The target is a UbiC transcription regulator-associated domain-containing protein from Streptomyces.

Target sequence: MAAALGGPPGTRVVLWRSVLSRAGSPWAIREMYVPLGLVDLQAQHLLATDLVDASEVLDKAGLPETAYAHSTSARPTRGDEAELLKSPVALALSVRRVSYSGEQARSCEYVIIRADRVALAGSSGNVPNYGEPDAK

Starting minibinder: GKRNYDVPARGIEIKEVFVDDRGSEILVDINAEIEPRSSYQLKLLVALKIIFNVLDDEGVDPDDVTALIHINPFIEGGIHKLRVKILIRKLN

Predicted structure:
């Protein structure tokens, strides 16, 4: 059994896919892959819920998270993505998270975002420009 | 001024929405005490939903804006906290 991380051919997974949009304006696609057989129907229903924390559902299914890998990349928008995103722009941001329970890859999630809609930022440590808001 | 928007997940409180003098930018400052192990993906999805809710409440067309999403973990009083800042800019 392998996760949808590009595991061996023949690996079977369950995929949930949804489009995050408002007022006919799609901004992002959410995709979530879980290896077939890790989750029963009740867990599958929960994983299909909008804004679900897949890690919480999988923890309660007896697969506690022990590690994860997270990456963000820019790449060409795939044809099916371009249709779902109604995007004239050929570039997407792909935000990817793979979760493990021991050596078992338990989920792989993507948020695929129109690159002309969102910039992502992060920081660590004491960044001078990010102190507490001035109280008035 | 302060605005009350629907928050799509527990433990998230919108602290401030600021619109600049010309109405071209909206700053959403979220101060959340959420489970530190919450995935980056969930935080991102929550931020996107908050953006959509703010746009609805401000009457702004999502086709007219871009957003910068900054997720900044910090420690205050020994407690792990999360600040999410969202800058929404009109494209004209």
């Amino acid at each position: 059994m392998a996760a949808a991380l590009g595991g061996p051919p023949g690996t079977r997974v369950v995929l949930w896919r949804s489009v995050l949009s408002r007022a006919g304006s799609p901004w992002a696609i959410r995709e979530m892959y879980v290896p077939l057989g890790l989750v029963d129907l009740q867990a599958q229903h929960l994983l299909a819920t909008d804004l679900v924390d897949a890690s919480e559902v999988l923890d309660k299914a007896g697969l506690p998270e022990t590690a994860y890998a997270h990456s963000t990349s820019a790449r060409p928008t795939r044809g099916d993505e371009a249709e779902l995103l109604k995007s004239p722009v050929a570039l997407a941001l792909s935000v990817r998270r793979v979760s493990y329970s021991g050596e078992q890859a338990r989920s792989c999630e993507y948020v695929i975002i129109r690159a002309d809609r969102v910039a992502l930022a992060g920081s660590s440590g004491n960044v001078p420009n990010y102190g507490e808001p001035d109280a008035k | 001024g302060k605005r009350n928007y629907d928050v799509p997940a527990r433990g998230i409180e919108i602290k401030e929405v600021f619109v600049d003098d010309r109405g071209s930018e909206i700053l959403v400052d979220i101060n959340a005490e959420i489970e530190p192990r919450s995935s980056y993906q969930l935080k991102l999805l929550v931020a996107l939903k908050i953006i959509f809710n703010v746009l609805d409440d401000e009457g702004v067309d999502p086709d007219d804006v871009t957003a910068l999403i900054h997720i900044n973990p910090f420690i205050e009083g020994g407690i792990h906290k999360l600040r999410v800042k969202i800058l929404i800019r009109k494209l004209n």

All structures and outcomes here are computed predictions, untested in the laboratory.

## Glutamine 41

What happens on changing the binder's glutamine 41 to proline? This helix residue hydrogen-bonds to the backbone of target Val95 and Glu109 and touches Arg97. No real change is predicted, and the parent sequence stays. Proline keeps only the Arg97 contact, so those bonds seem dispensable.

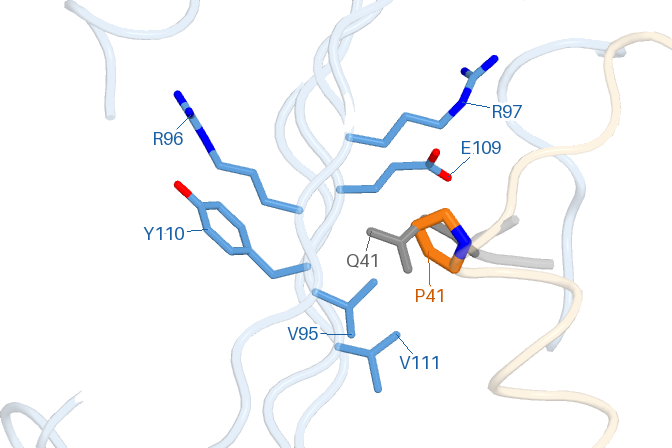
Glutamine 41 (gray) to proline (orange), with target residues in blue, including Val95, Arg97 and Glu109. Dashes in these pictures mark polar contacts in a single prediction; the text follows the consensus of the predictions, so the two can differ.

## Phenylalanine 18

What about phenylalanine 18 to aspartate, in the binder's first strand, where it has no lasting target contact? The predicted gain is large, and this variant becomes the parent sequence. Aspartate makes no contact either, though binder Ile71 and Asn72 gain interactions with target Ser123. Any benefit is probably indirect, through the binder's fold or positioning.

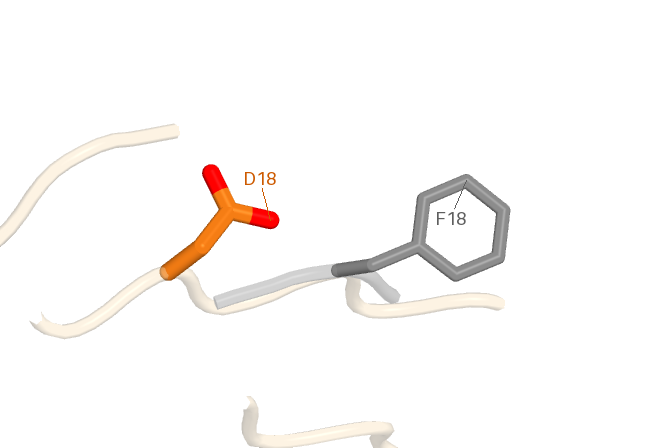
Phenylalanine 18 to aspartate, with the old binder overlaid on the new pose and no target residue near enough to draw.

## Leucine 27

Does changing leucine 27 to isoleucine matter, given that this second-strand residue has no steady hold on the target? The mutation is expected to help and is carried forward. Contacts do not explain why, since isoleucine makes none, but its branching near the backbone may suit a strand.

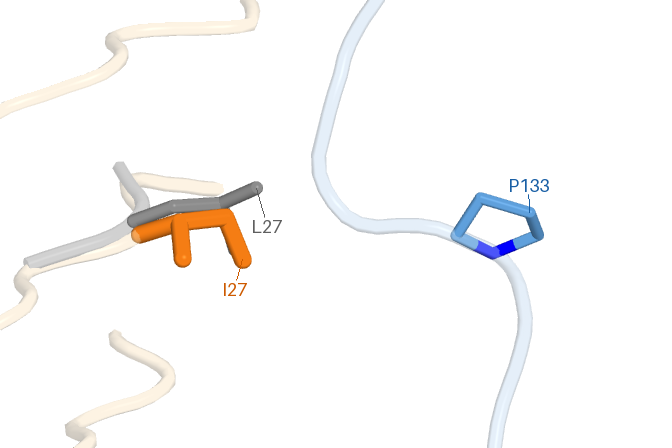
Leucine 27 to isoleucine, with target Pro133.

## Leucine 91

Near the binder's end, leucine 91 grazes target Arg117. What follows from changing it to glutamine? The variant is level by the score and is not kept. The faint contact disappears, suggesting it contributes little.

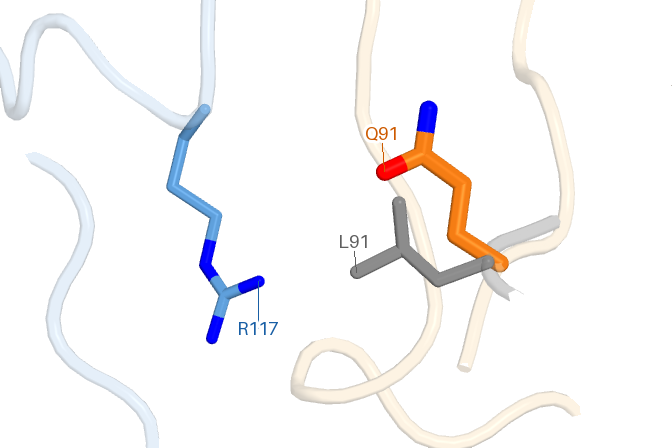
Leucine 91 to glutamine, with target Arg117.

## Serine 39

How does serine 39 to tyrosine fare, in the loop just before the binder's helix, where serine touches target Arg97? It is expected to hurt badly, so serine stays. Tyrosine reaches target Tyr68 as well as Arg97, but the helix loses contacts with target Leu20, Asp50 and Leu51. The bulky ring may unseat it.

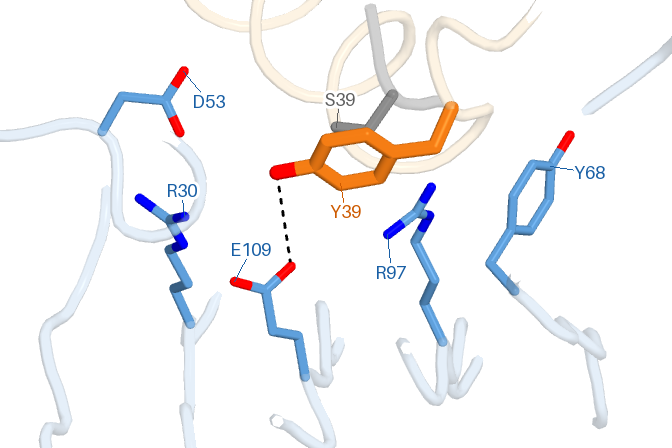
Serine 39 to tyrosine, with target Asp53, Tyr68 and Arg97.

## Phenylalanine 52

The binder's phenylalanine 52 lies on the helix against target Leu20, Ser21, Arg22 and Trp27. What if it becomes histidine? A large loss is predicted, and the mutation is dropped. Histidine keeps the other neighbors but loses Leu20. A smaller, more polar ring probably fills this largely hydrophobic patch less well.

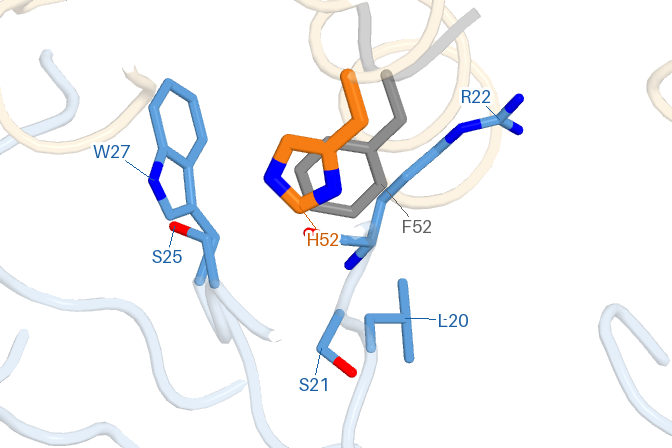
Phenylalanine 52 to histidine, with target Leu20, Ser21, Arg22 and Trp27.

## Isoleucine 69

What comes of isoleucine 69 to phenylalanine? In the binder's third strand, isoleucine contacts target Val118 and Leu120 while its backbone pairs with Ala119 and Ala121. The variant is far inferior by the score and is discarded. Phenylalanine preserves these contacts, but binder Val65 and His70 lose hydrogen bonds to target Arg117 and Ser123, respectively. The larger side chain may distort the pairing on either side.

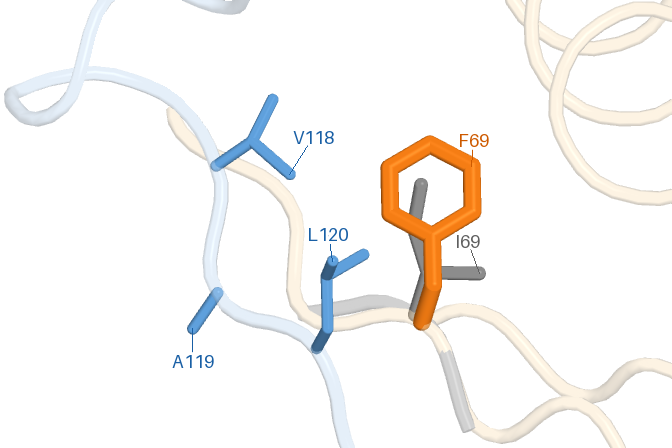
Isoleucine 69 to phenylalanine, with target Val118, Ala119 and Leu120.

## Aspartate 20

Aspartate 20, in the binder's first strand, has no stable target partner. Does mutating it to serine make a difference? Essentially none is predicted, and the parent sequence stands. Serine also finds no partner, so the charge here seems unimportant.

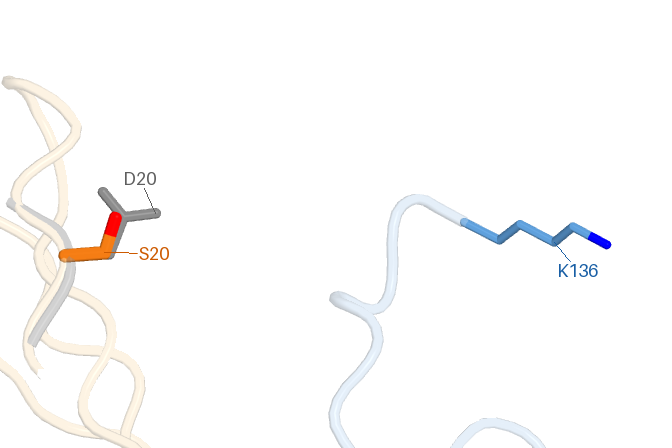
Aspartate 20 to serine, with target Lys136.

## Phenylalanine 74

What about phenylalanine 74 to proline, where the binder's third strand meets target Gly125? This is a predicted loss and is not adopted. Proline loses that contact, and binder His70 and Ile71 lose hydrogen bonds to target Ser123. Its constrained backbone may disturb the end of the strand.

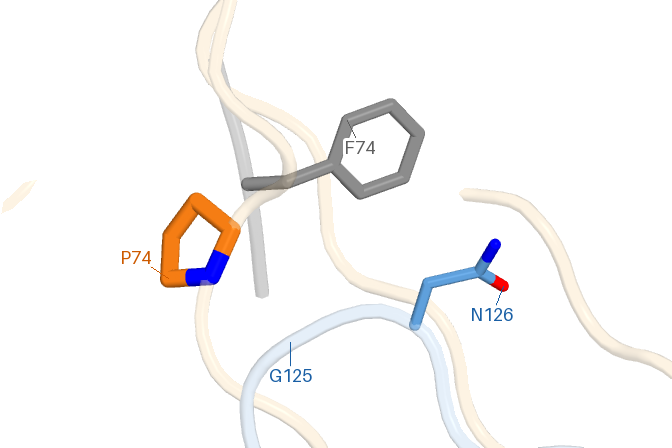
Phenylalanine 74 to proline, with target Gly125 and Asn126.

## Tyrosine 40

Tyrosine 40 starts the binder's helix, resting against target His70 and Val95. How does changing it to leucine turn out? The mutation is expected to hurt, so tyrosine remains. Leucine only brushes target His70 and Thr72, and the helix loses contacts with target Leu20, Leu51 and Val111. Tyrosine's full reach may help seat the helix.

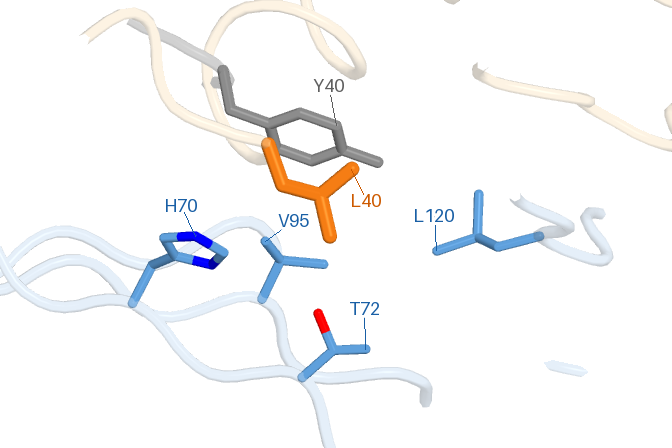
Tyrosine 40 to leucine, with target His70, Thr72 and Val95.

## Asparagine 53

What happens with asparagine 53 to aspartate, on the binder's helix, where asparagine is just within reach of target Arg22? The variant is superior by the score and becomes the parent sequence. Aspartate forms a salt bridge with Arg22, the likely source of the gain, since it adds a complementary charge at nearly the same size. Elsewhere, binder Ser39 gains a hydrogen bond to the target's Asp53.

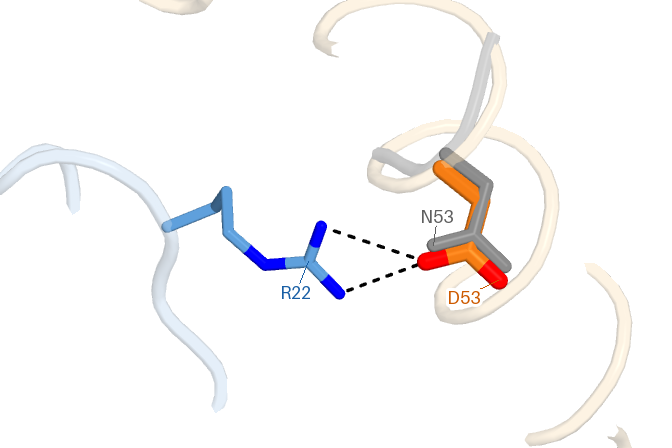
Asparagine 53 to aspartate, with target Arg22.

## Asparagine 72

The binder's third-strand asparagine 72 hydrogen-bonds to target Ser123 and Gly125 and touches Tyr130. What does mutating it to glutamine do? A loss is predicted, and asparagine is retained. Glutamine keeps the packing and the Gly125 bond but no longer bonds to Ser123. The extra carbon probably puts its amide out of position.

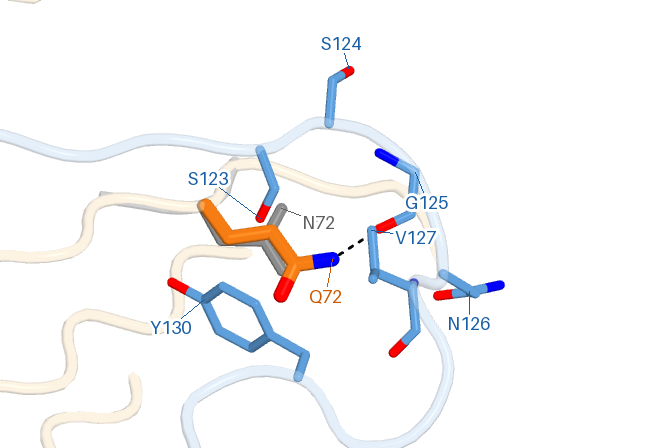
Asparagine 72 to glutamine, with target Ser123, Gly125 and Tyr130.

## Aspartate 53

What if the binder's aspartate 53, now salt-bridged to target Arg22, becomes threonine? The variant is inferior by the score, so aspartate stays. Threonine makes no lasting contact. Together with the asparagine comparison, this suggests that negative charge is what counts here.

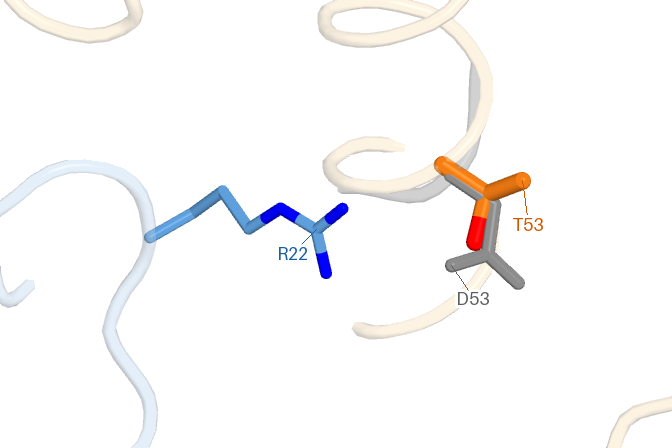
Aspartate 53 to threonine, with target Arg22.

## Serine 39

Binder serine 39 now hydrogen-bonds to target Asp53 through both side chain and backbone, and still touches Arg97. How does changing it to alanine compare? The predicted loss is large, and the variant is set aside. Alanine keeps only the Arg97 contact. Given the tyrosine result, the site appears to favor a side chain that is both small and polar.

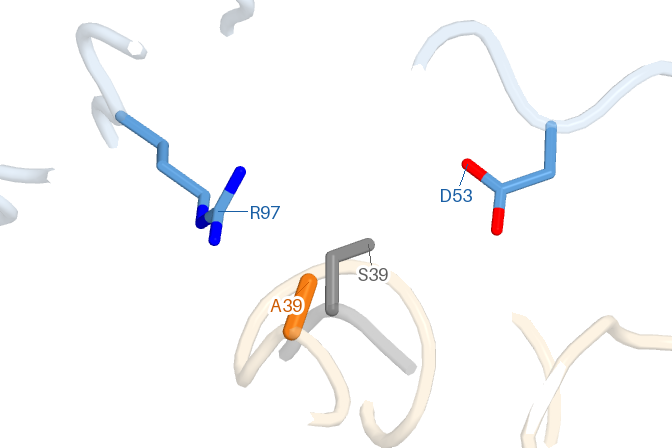
Serine 39 to alanine, with target Asp53 and Arg97.

## Tyrosine 40

What about the binder's tyrosine 40 to phenylalanine, where tyrosine contacts target His70 and Val95? This is expected to hurt considerably and is not carried forward. Phenylalanine retains Val95 but loses target His70. Leucine also weakened that contact, so the hydroxyl may supply useful reach or polarity, although no hydrogen bond from it is modelled.

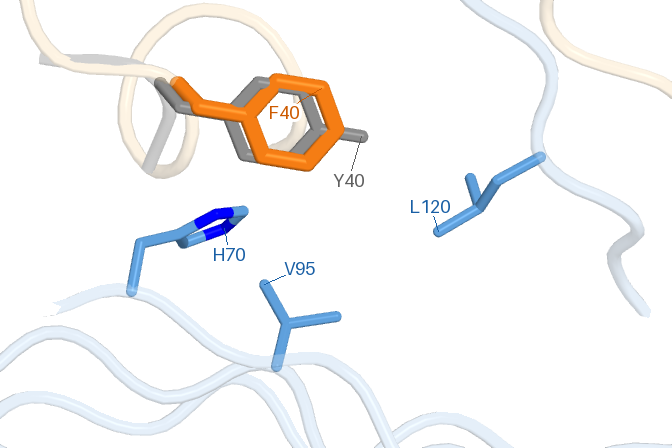
Tyrosine 40 to phenylalanine, with target His70, Val95 and Leu120.

## Histidine 70

The binder's own histidine 70, in the third strand, contacts target Ala121, Gly122, Ser123 and Tyr130, hydrogen-bonding to the last two. What follows from mutating it to serine? A loss is predicted, leaving the parent sequence in place. Serine scarcely reaches these residues, and binder Asn72 loses its bond to the Ser123 backbone. Serine is probably too short to fill the site.

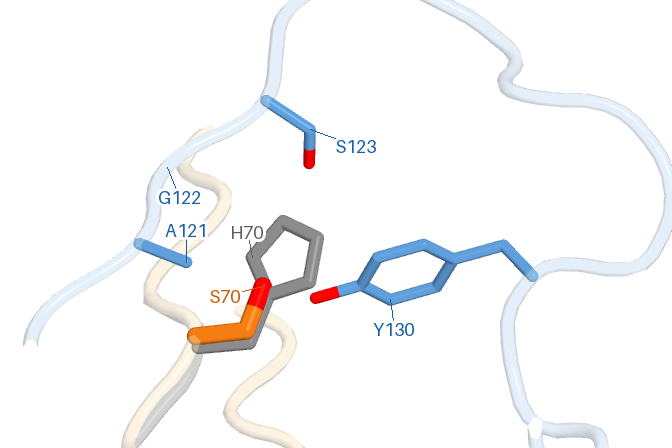
Histidine 70 to serine, with target Ala121, Gly122, Ser123 and Tyr130.

## The best design

The best design carries phenylalanine 18 to aspartate, leucine 27 to isoleucine and asparagine 53 to aspartate. It is far superior to the start by the score, and its interface is predicted with confidence.

Final sequence: GKRNYDVPARGIEIKEVDVDDRGSEIIVDINAEIEPRSSYQLKLLVALKIIFDVLDDEGVDPDDVTALIHINPFIEGGIHKLRVKILIRKLN

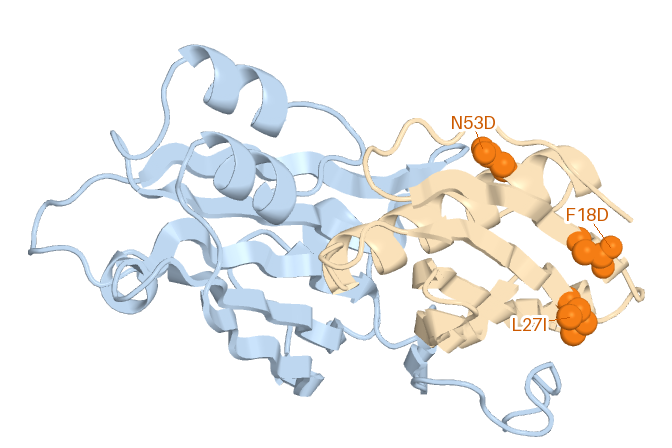
The final complex, with the target pale blue, the binder pale orange and the mutated side chains as orange spheres.

## What the predictions favor

The binder's helix and third strand carry most of the modelled interface. On the helix, the predictions favor phenylalanine at 52 against target Leu20 and Trp27, negative charge at 53 beside target Arg22, and tyrosine at 40 against target His70 and Val95. Just before the helix, position 39 suits a small hydrogen-bonding serine facing target Asp53.

The third strand pairs with the target backbone between Arg117 and Gly125. Here the predictions favor compact, hydrophobic isoleucine at binder position 69, histidine's polar ring at 70, asparagine's short amide at 72 and phenylalanine over proline at 74. Away from direct contact, aspartate at 18 and isoleucine at 27 are preferred, while binder positions 20, 41 and 91 each tolerate the substitution tried.

The predictions argue against bulky rings at binder positions 39 and 69, removing the hydroxyl at 39 or 40, a polar ring at 52, losing the charge at 53, shortening 70 and lengthening 72.